Designing a minibinder for a Carya illinoinensis replication factor A domain

The target is the Replication factor A C-terminal domain-containing protein from Carya illinoinensis.

Target sequence: MAKTKFWIKANIIVVDLRQIFFYMSCIGCNKGTGYDYNDTFLCYHCKHESISQPRCRAYVELDDNTGRLSAVMFGEVVEEAFGCSAVELMNHTGDEHLSYIENLVAQVSQKEWEIELLADLDRLNQKQFKNFNVVSINAVQDDTK

Starting binder: QREREDRERRRARAEALFERVREAWRKSKNWQVLIANLAEAREEGLEEEFGELLGEMSPNLRRILESFMRNQ

All structures and changes in binding described here are computed predictions, not measurements.

1. The binder substitution W31F makes predicted affinity rise sharply. In binder helix 2, the tryptophan lies against target D64, T66, G67, R68 and L69. Phenylalanine keeps the backbone hydrogen bond to target R68 and the contact with L69, and reaches F132. The pose shifts, bringing binder I35 against target F132 and binder L61 against target D64, although binder N60 and S67 lose hydrogen bonds. The smaller ring probably lets the hydrophobic surfaces fit more closely. This variant becomes the incumbent.

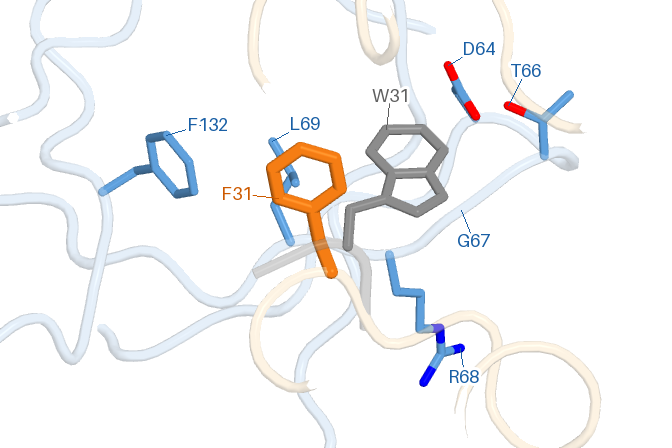
W31F, with the old side chain in gray, the new one in orange, and target residues including R68, L69 and F132 in blue. Throughout, dashed lines are the polar contacts of just the one model drawn; the text follows the consensus of the predictions, so the two can differ.

2. With M57E and R63Q together, the predicted effect is strongly negative. Binder loop position 57 only grazes target T66 as either residue. In helix 4, Q63 trades the arginine's marginal contact with target F6 for a hydrogen bond to the backbone of target W7. However, the pose shifts, binder I35 leaves target F132, and binder S58 loses its hydrogen bonds to target D64 and T66. These losses may outweigh the new bond, and neither substitution is kept.

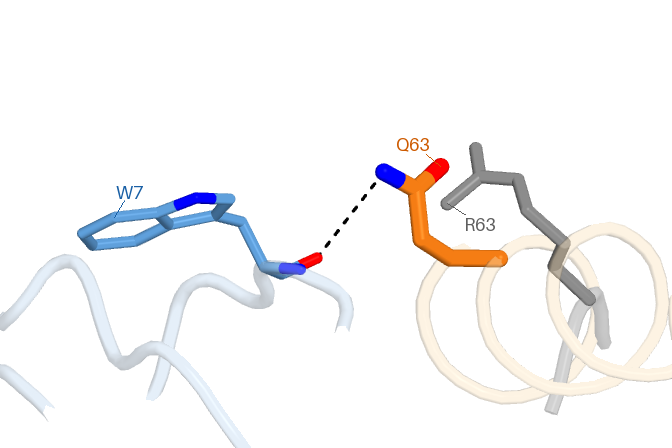
R63Q beside target W7.

3. F68V lowers predicted affinity. From binder helix 4, the phenylalanine rests against target A119, L121, L124, F129 and F132, whereas valine merely brushes L121, L124 and N125. A short, branched side chain apparently cannot span this hydrophobic patch, and F68 stays.

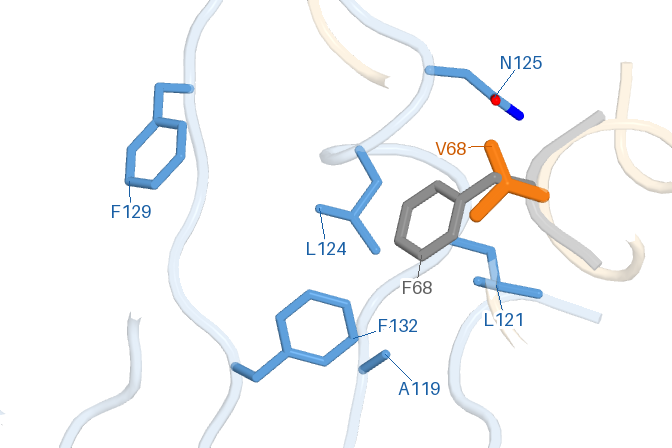
F68V among target A119, L121, L124, N125, F129 and F132.

4. This round pairs K29D with N30Y, and predicted affinity falls steeply. In the incumbent, the backbone of binder loop residue K29 hydrogen-bonds to that of target R68, which binder N30 scarcely contacts. The variant has no reliable pose, so its contacts cannot be read. Reversing the charge at 29 may disturb the loop, but the pair does not separate that from the effect of the tyrosine.

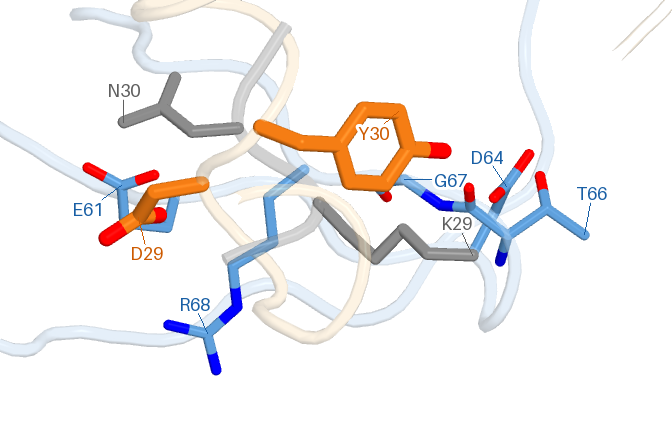
K29D and N30Y, overlaid on the earlier design's pose near target E61, D64, T66, G67 and R68.

5. For F31L with Q32F, the predicted effect is large and negative. Binder F31 sits against target L69 and F132, while its neighbor Q32 contacts target S70 and F129 and hydrogen-bonds to the backbones of S70 and K130. The model cannot place the variant with confidence. Leucine lacks the flat ring and phenylalanine lacks the polar amide, so either loss could matter.

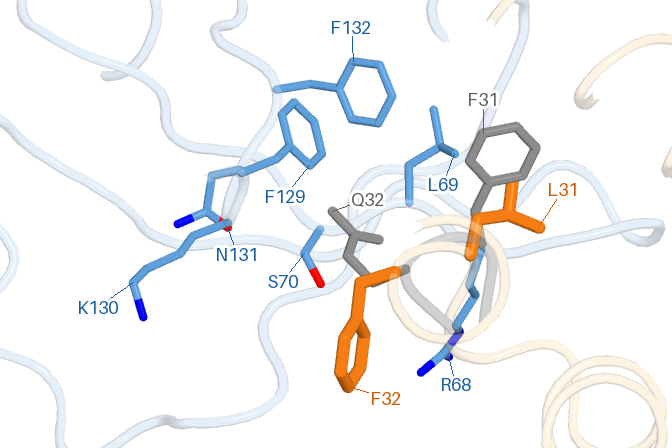
F31L and Q32F, superimposed on the earlier design's pose beside target R68, L69, S70, F129, K130 and F132.

6. Combining I35V and M57G brings a large fall in predicted affinity. I35, in binder helix 2, nestles against target L124, F129 and F132; binder M57 has little contact beyond a touch on target T66. No dependable pose emerges. Valine may leave a gap in the hydrophobic packing, and glycine may loosen the loop, but their effects cannot be told apart here.

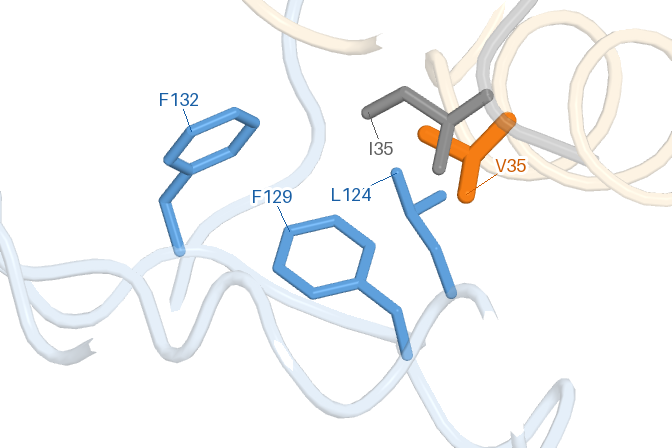
I35V, placed in the earlier design's pose against target L124, F129 and F132.

7. Binder L61 is changed alone, as L61A, and predicted affinity drops sharply. The leucine extends from helix 4 to target D64, G67 and L69, and with alanine the complex has no well-defined pose. The leucine's bulk therefore seems necessary, whether to fill the interface, to support the binder's own helices, or both.

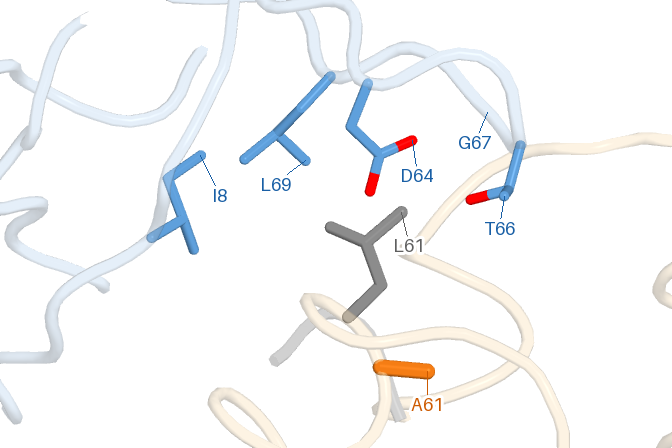
L61A near target I8, D64, T66, G67 and L69.

8. N30Y, now on its own, has a negative predicted effect. Where the asparagine hardly meets target R68, tyrosine lies against R68 and E61 of the target and hydrogen-bonds to E61. Yet the pose shifts: binder F31 moves against target D64, T66 and G67, binder I35 loses target F132, and binder L61 loses target D64. The new contacts seem to cost a better fit elsewhere. The milder fall than in round 4 suggests that K29D adds harm there.

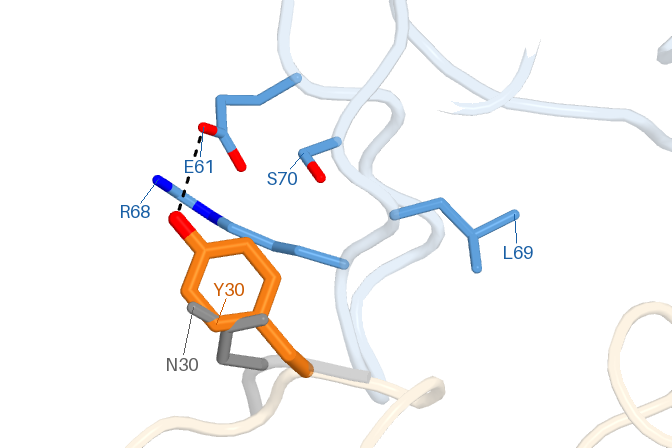
N30Y with target E61, R68, L69 and S70.

9. When I64R is joined by S67G, predicted affinity falls a long way. Both positions belong to binder helix 4, where I64 contacts target F6 and F132, and S67 contacts target F6. The variant's placement is uncertain. Burying a charge against aromatic rings is generally costly, and glycine tends to weaken a helix, so both changes are plausible causes.

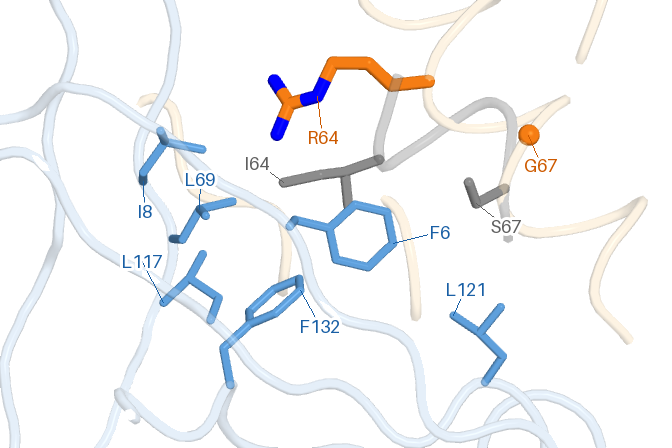
I64R and S67G, overlaid on the earlier design's pose near target F6, I8, L69, L121 and F132.

10. N30D and N71Y together have a positive predicted effect. Binder position 30 remains on the fringe of target R68. Near the binder's C terminus, N71 hydrogen-bonds to target D122 and the backbone of L121; tyrosine gives up those bonds and lies across target A2, L121 and D122. Binder Q32 also loses its bond to the backbone of target S70. The broader ring contact may explain the gain, though an acid near target R68 could also help. Both substitutions pass into the new incumbent.

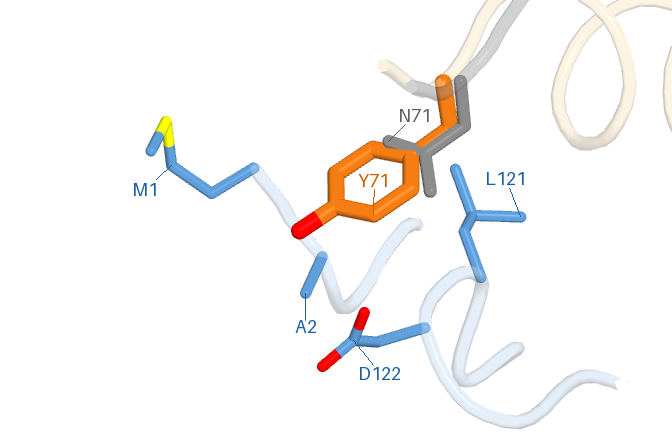
N71Y beside target M1, A2, L121 and D122.

11. The substitutions K29R and N60D cause a steep decline in predicted affinity. In the incumbent, binder K29 pairs its backbone with target R68, and N60, in binder helix 4, rests on target I8. The variant gives no trustworthy pose. Arginine preserves the positive charge, so suspicion leans toward the new acid beside hydrophobic I8, although this round does not isolate it.

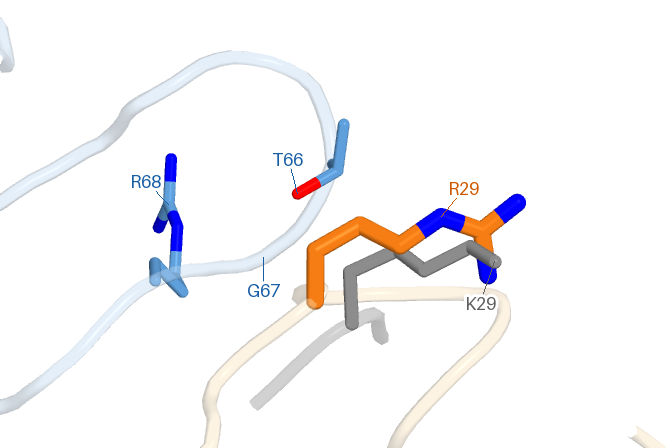
K29R, superimposed on the earlier design's pose near target T66, G67 and R68.

12. A39F is tried with N60D, and the predicted effect is strongly negative. In binder helix 2, A39 only skims target L124 and N125. The variant adopts a different pose, with F39 against target T4, F6 and L121, and binder D60 losing target I8 without finding a steady partner. The ring may be too large for the original arrangement, but the aspartate could share responsibility.

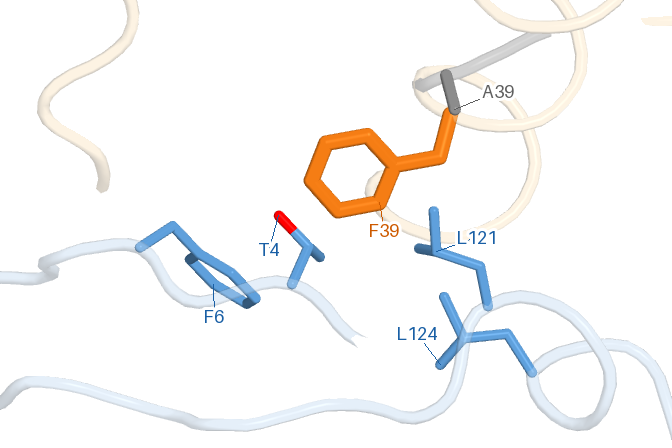
A39F near target T4, F6, L121 and L124, with the old binder overlaid on the new pose.

13. With S67A and Y71H, predicted affinity falls. Binder A67 keeps target F6 but loses the serine's contact with target L121. Binder H71 still meets target L121 and hydrogen-bonds to D122, but no longer reaches A2. Elsewhere, binder Q32 regains target S70, while binder L38 and L61 lose target L124 and L69, respectively. As in round 10, packing at this end appears more useful than hydrogen bonding, though neither round tests position 71 alone.

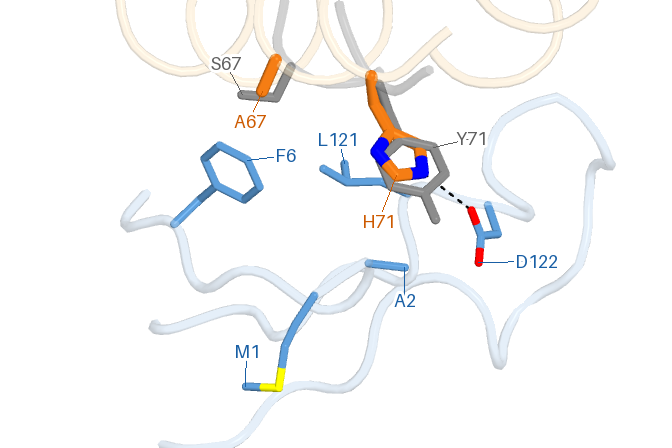
S67A and Y71H with target M1, A2, F6, L121 and D122.

14. The predicted effect of N60D with L61Y is negative. Binder D60 stays on target I8 and hydrogen-bonds to the backbone of K9. Binder Y61 retains the leucine's partners, adds target I8 and R68, and hydrogen-bonds to the backbone of target L62. The richer contacts do not explain the fall, though burying polar groups may carry a cost. Evidently D60 can be accommodated, but every variant containing it is predicted to bind less well.

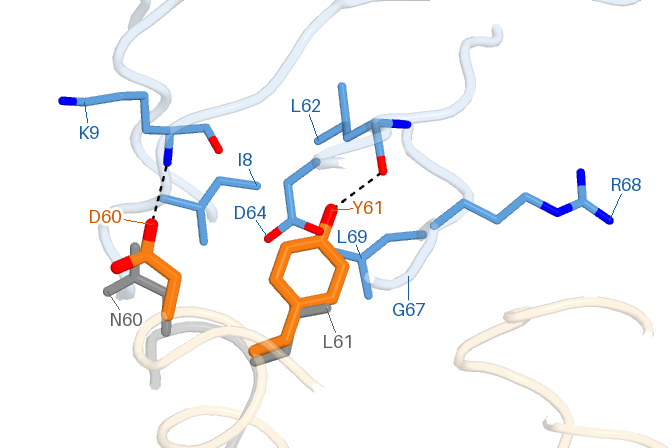
N60D and L61Y among target I8, K9, L62, D64, G67, R68 and L69.

15. Pairing K29R with F68W lowers predicted affinity. Binder R29 keeps the backbone bond to target R68 and adds contact with T66. Binder W68 holds target L121 and L124 but loses the phenylalanine's contacts with D120 and F132. Binder L38 and L61 also slip off target L124 and L69. Gains elsewhere, including a salt bridge from binder D30 to target K127, apparently fail to compensate.

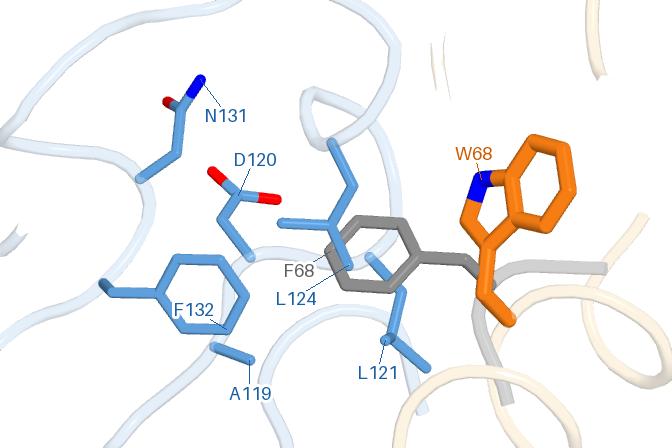
F68W near target A119, D120, L121, L124, N131 and F132.

16. After the single substitution K29E, predicted affinity falls sharply. The glutamate has no consistent target contact, and the pose shifts so that binder positions 29 and 31 both lose their backbone bonds to target R68. Binder W25 moves onto target T66 and R68, while binder L38 leaves target L124. Although the lysine's contact is through its backbone, its side chain evidently matters. Together with round 4, this suggests that an acid here disfavors the pairing, perhaps through repulsion from nearby target D64.

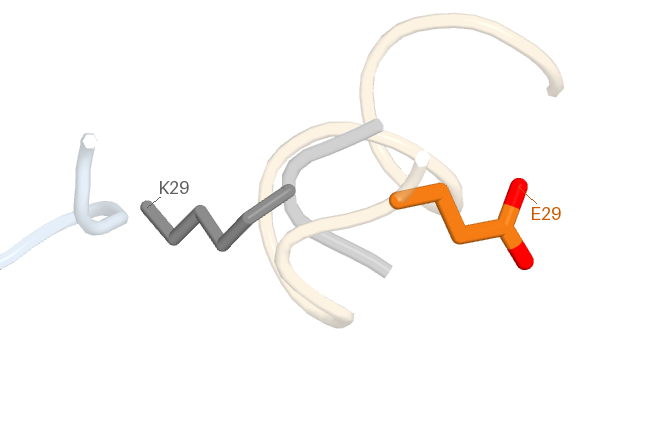
K29E, with the old binder overlaid on the new pose and no target residue close enough to draw.

17. D30V combined with I35V has a large negative predicted effect. Binder D30 is at the margin of target R68, whereas binder I35 is set against target L124, N131 and F132. No convincing pose is found. I35V now appears in two such variants, which suggests that the isoleucine's extra reach matters, although each includes another substitution.

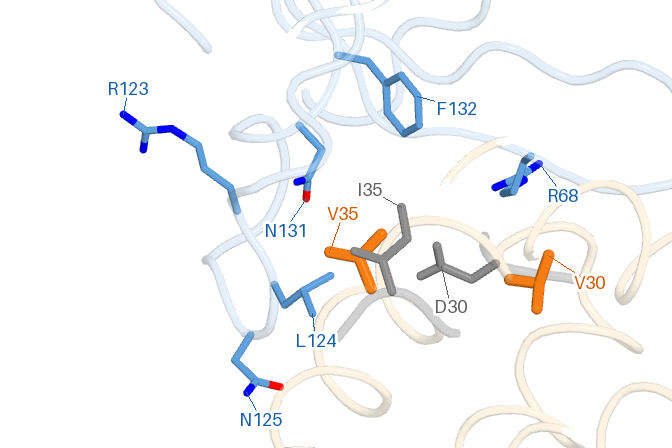
D30V and I35V, placed in the earlier design's pose near target R68, R123, L124, N125, N131 and F132.

18. F68W by itself makes predicted affinity fall. As in round 15, the tryptophan contacts target L121 and L124 but misses D120 and F132, and binder L38 and L61 lose target L124 and L69. F68W thus suffices for those changes, and K29R seems to contribute little to that earlier result. With valine apparently too small and tryptophan too bulky, phenylalanine is the best fit among those tried.

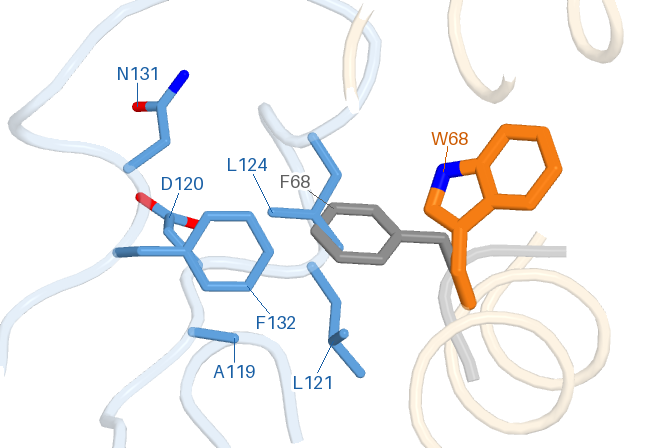
F68W against target A119, D120, L121, L124, N131 and F132.

The best design is the incumbent from round 10, carrying N30D, W31F and N71Y. Its interface is modelled with confidence, and its predicted affinity is far above that of the start.

Final binder: QREREDRERRRARAEALFERVREAWRKSKDFQVLIANLAEAREEGLEEEFGELLGEMSPNLRRILESFMRYQ

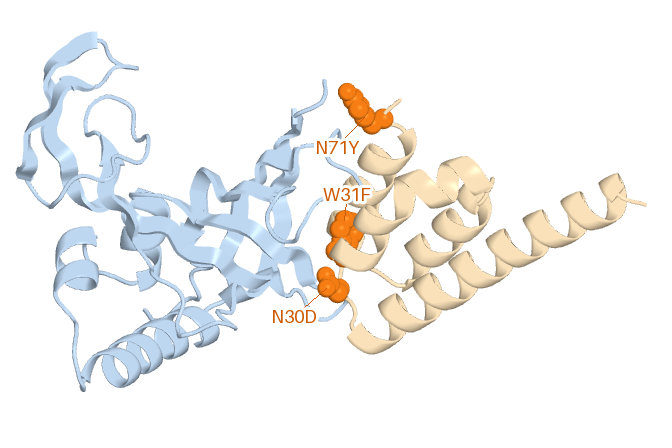
The final complex, with the target in pale blue, the binder in pale orange, and side chains that differ from the start as orange spheres.

The predictions favor closely fitted hydrophobic side chains over the target surface formed by F6, L69, L121, L124 and F132. Single substitutions give the clearest guidance: phenylalanine at binder positions 31 and 68, and leucine at 61. Paired substitutions suggest keeping binder I35 and I64, which also meet target F132. At the edges, the model favors binder K29, with arginine possibly tolerated, and backbone pairing from positions 29 and 31 to target R68. It also favors binder S58 bonding to target D64 and T66, neutral N60 on target I8, S67 on target F6 and L121, and Y71 across target A2, L121 and D122, in combination with binder D30.

The predictions argue against acids at binder position 29, tyrosine at 30, tryptophan at 31 or 68, and truncation at 61 or 68. Less certainly, they disfavor an acid at 60, a charge at 64, a shorter residue at 35 and a large ring at 39. Above all, they favor preserving the hydrophobic fit and backbone pairing over adding hydrogen bonds that displace them.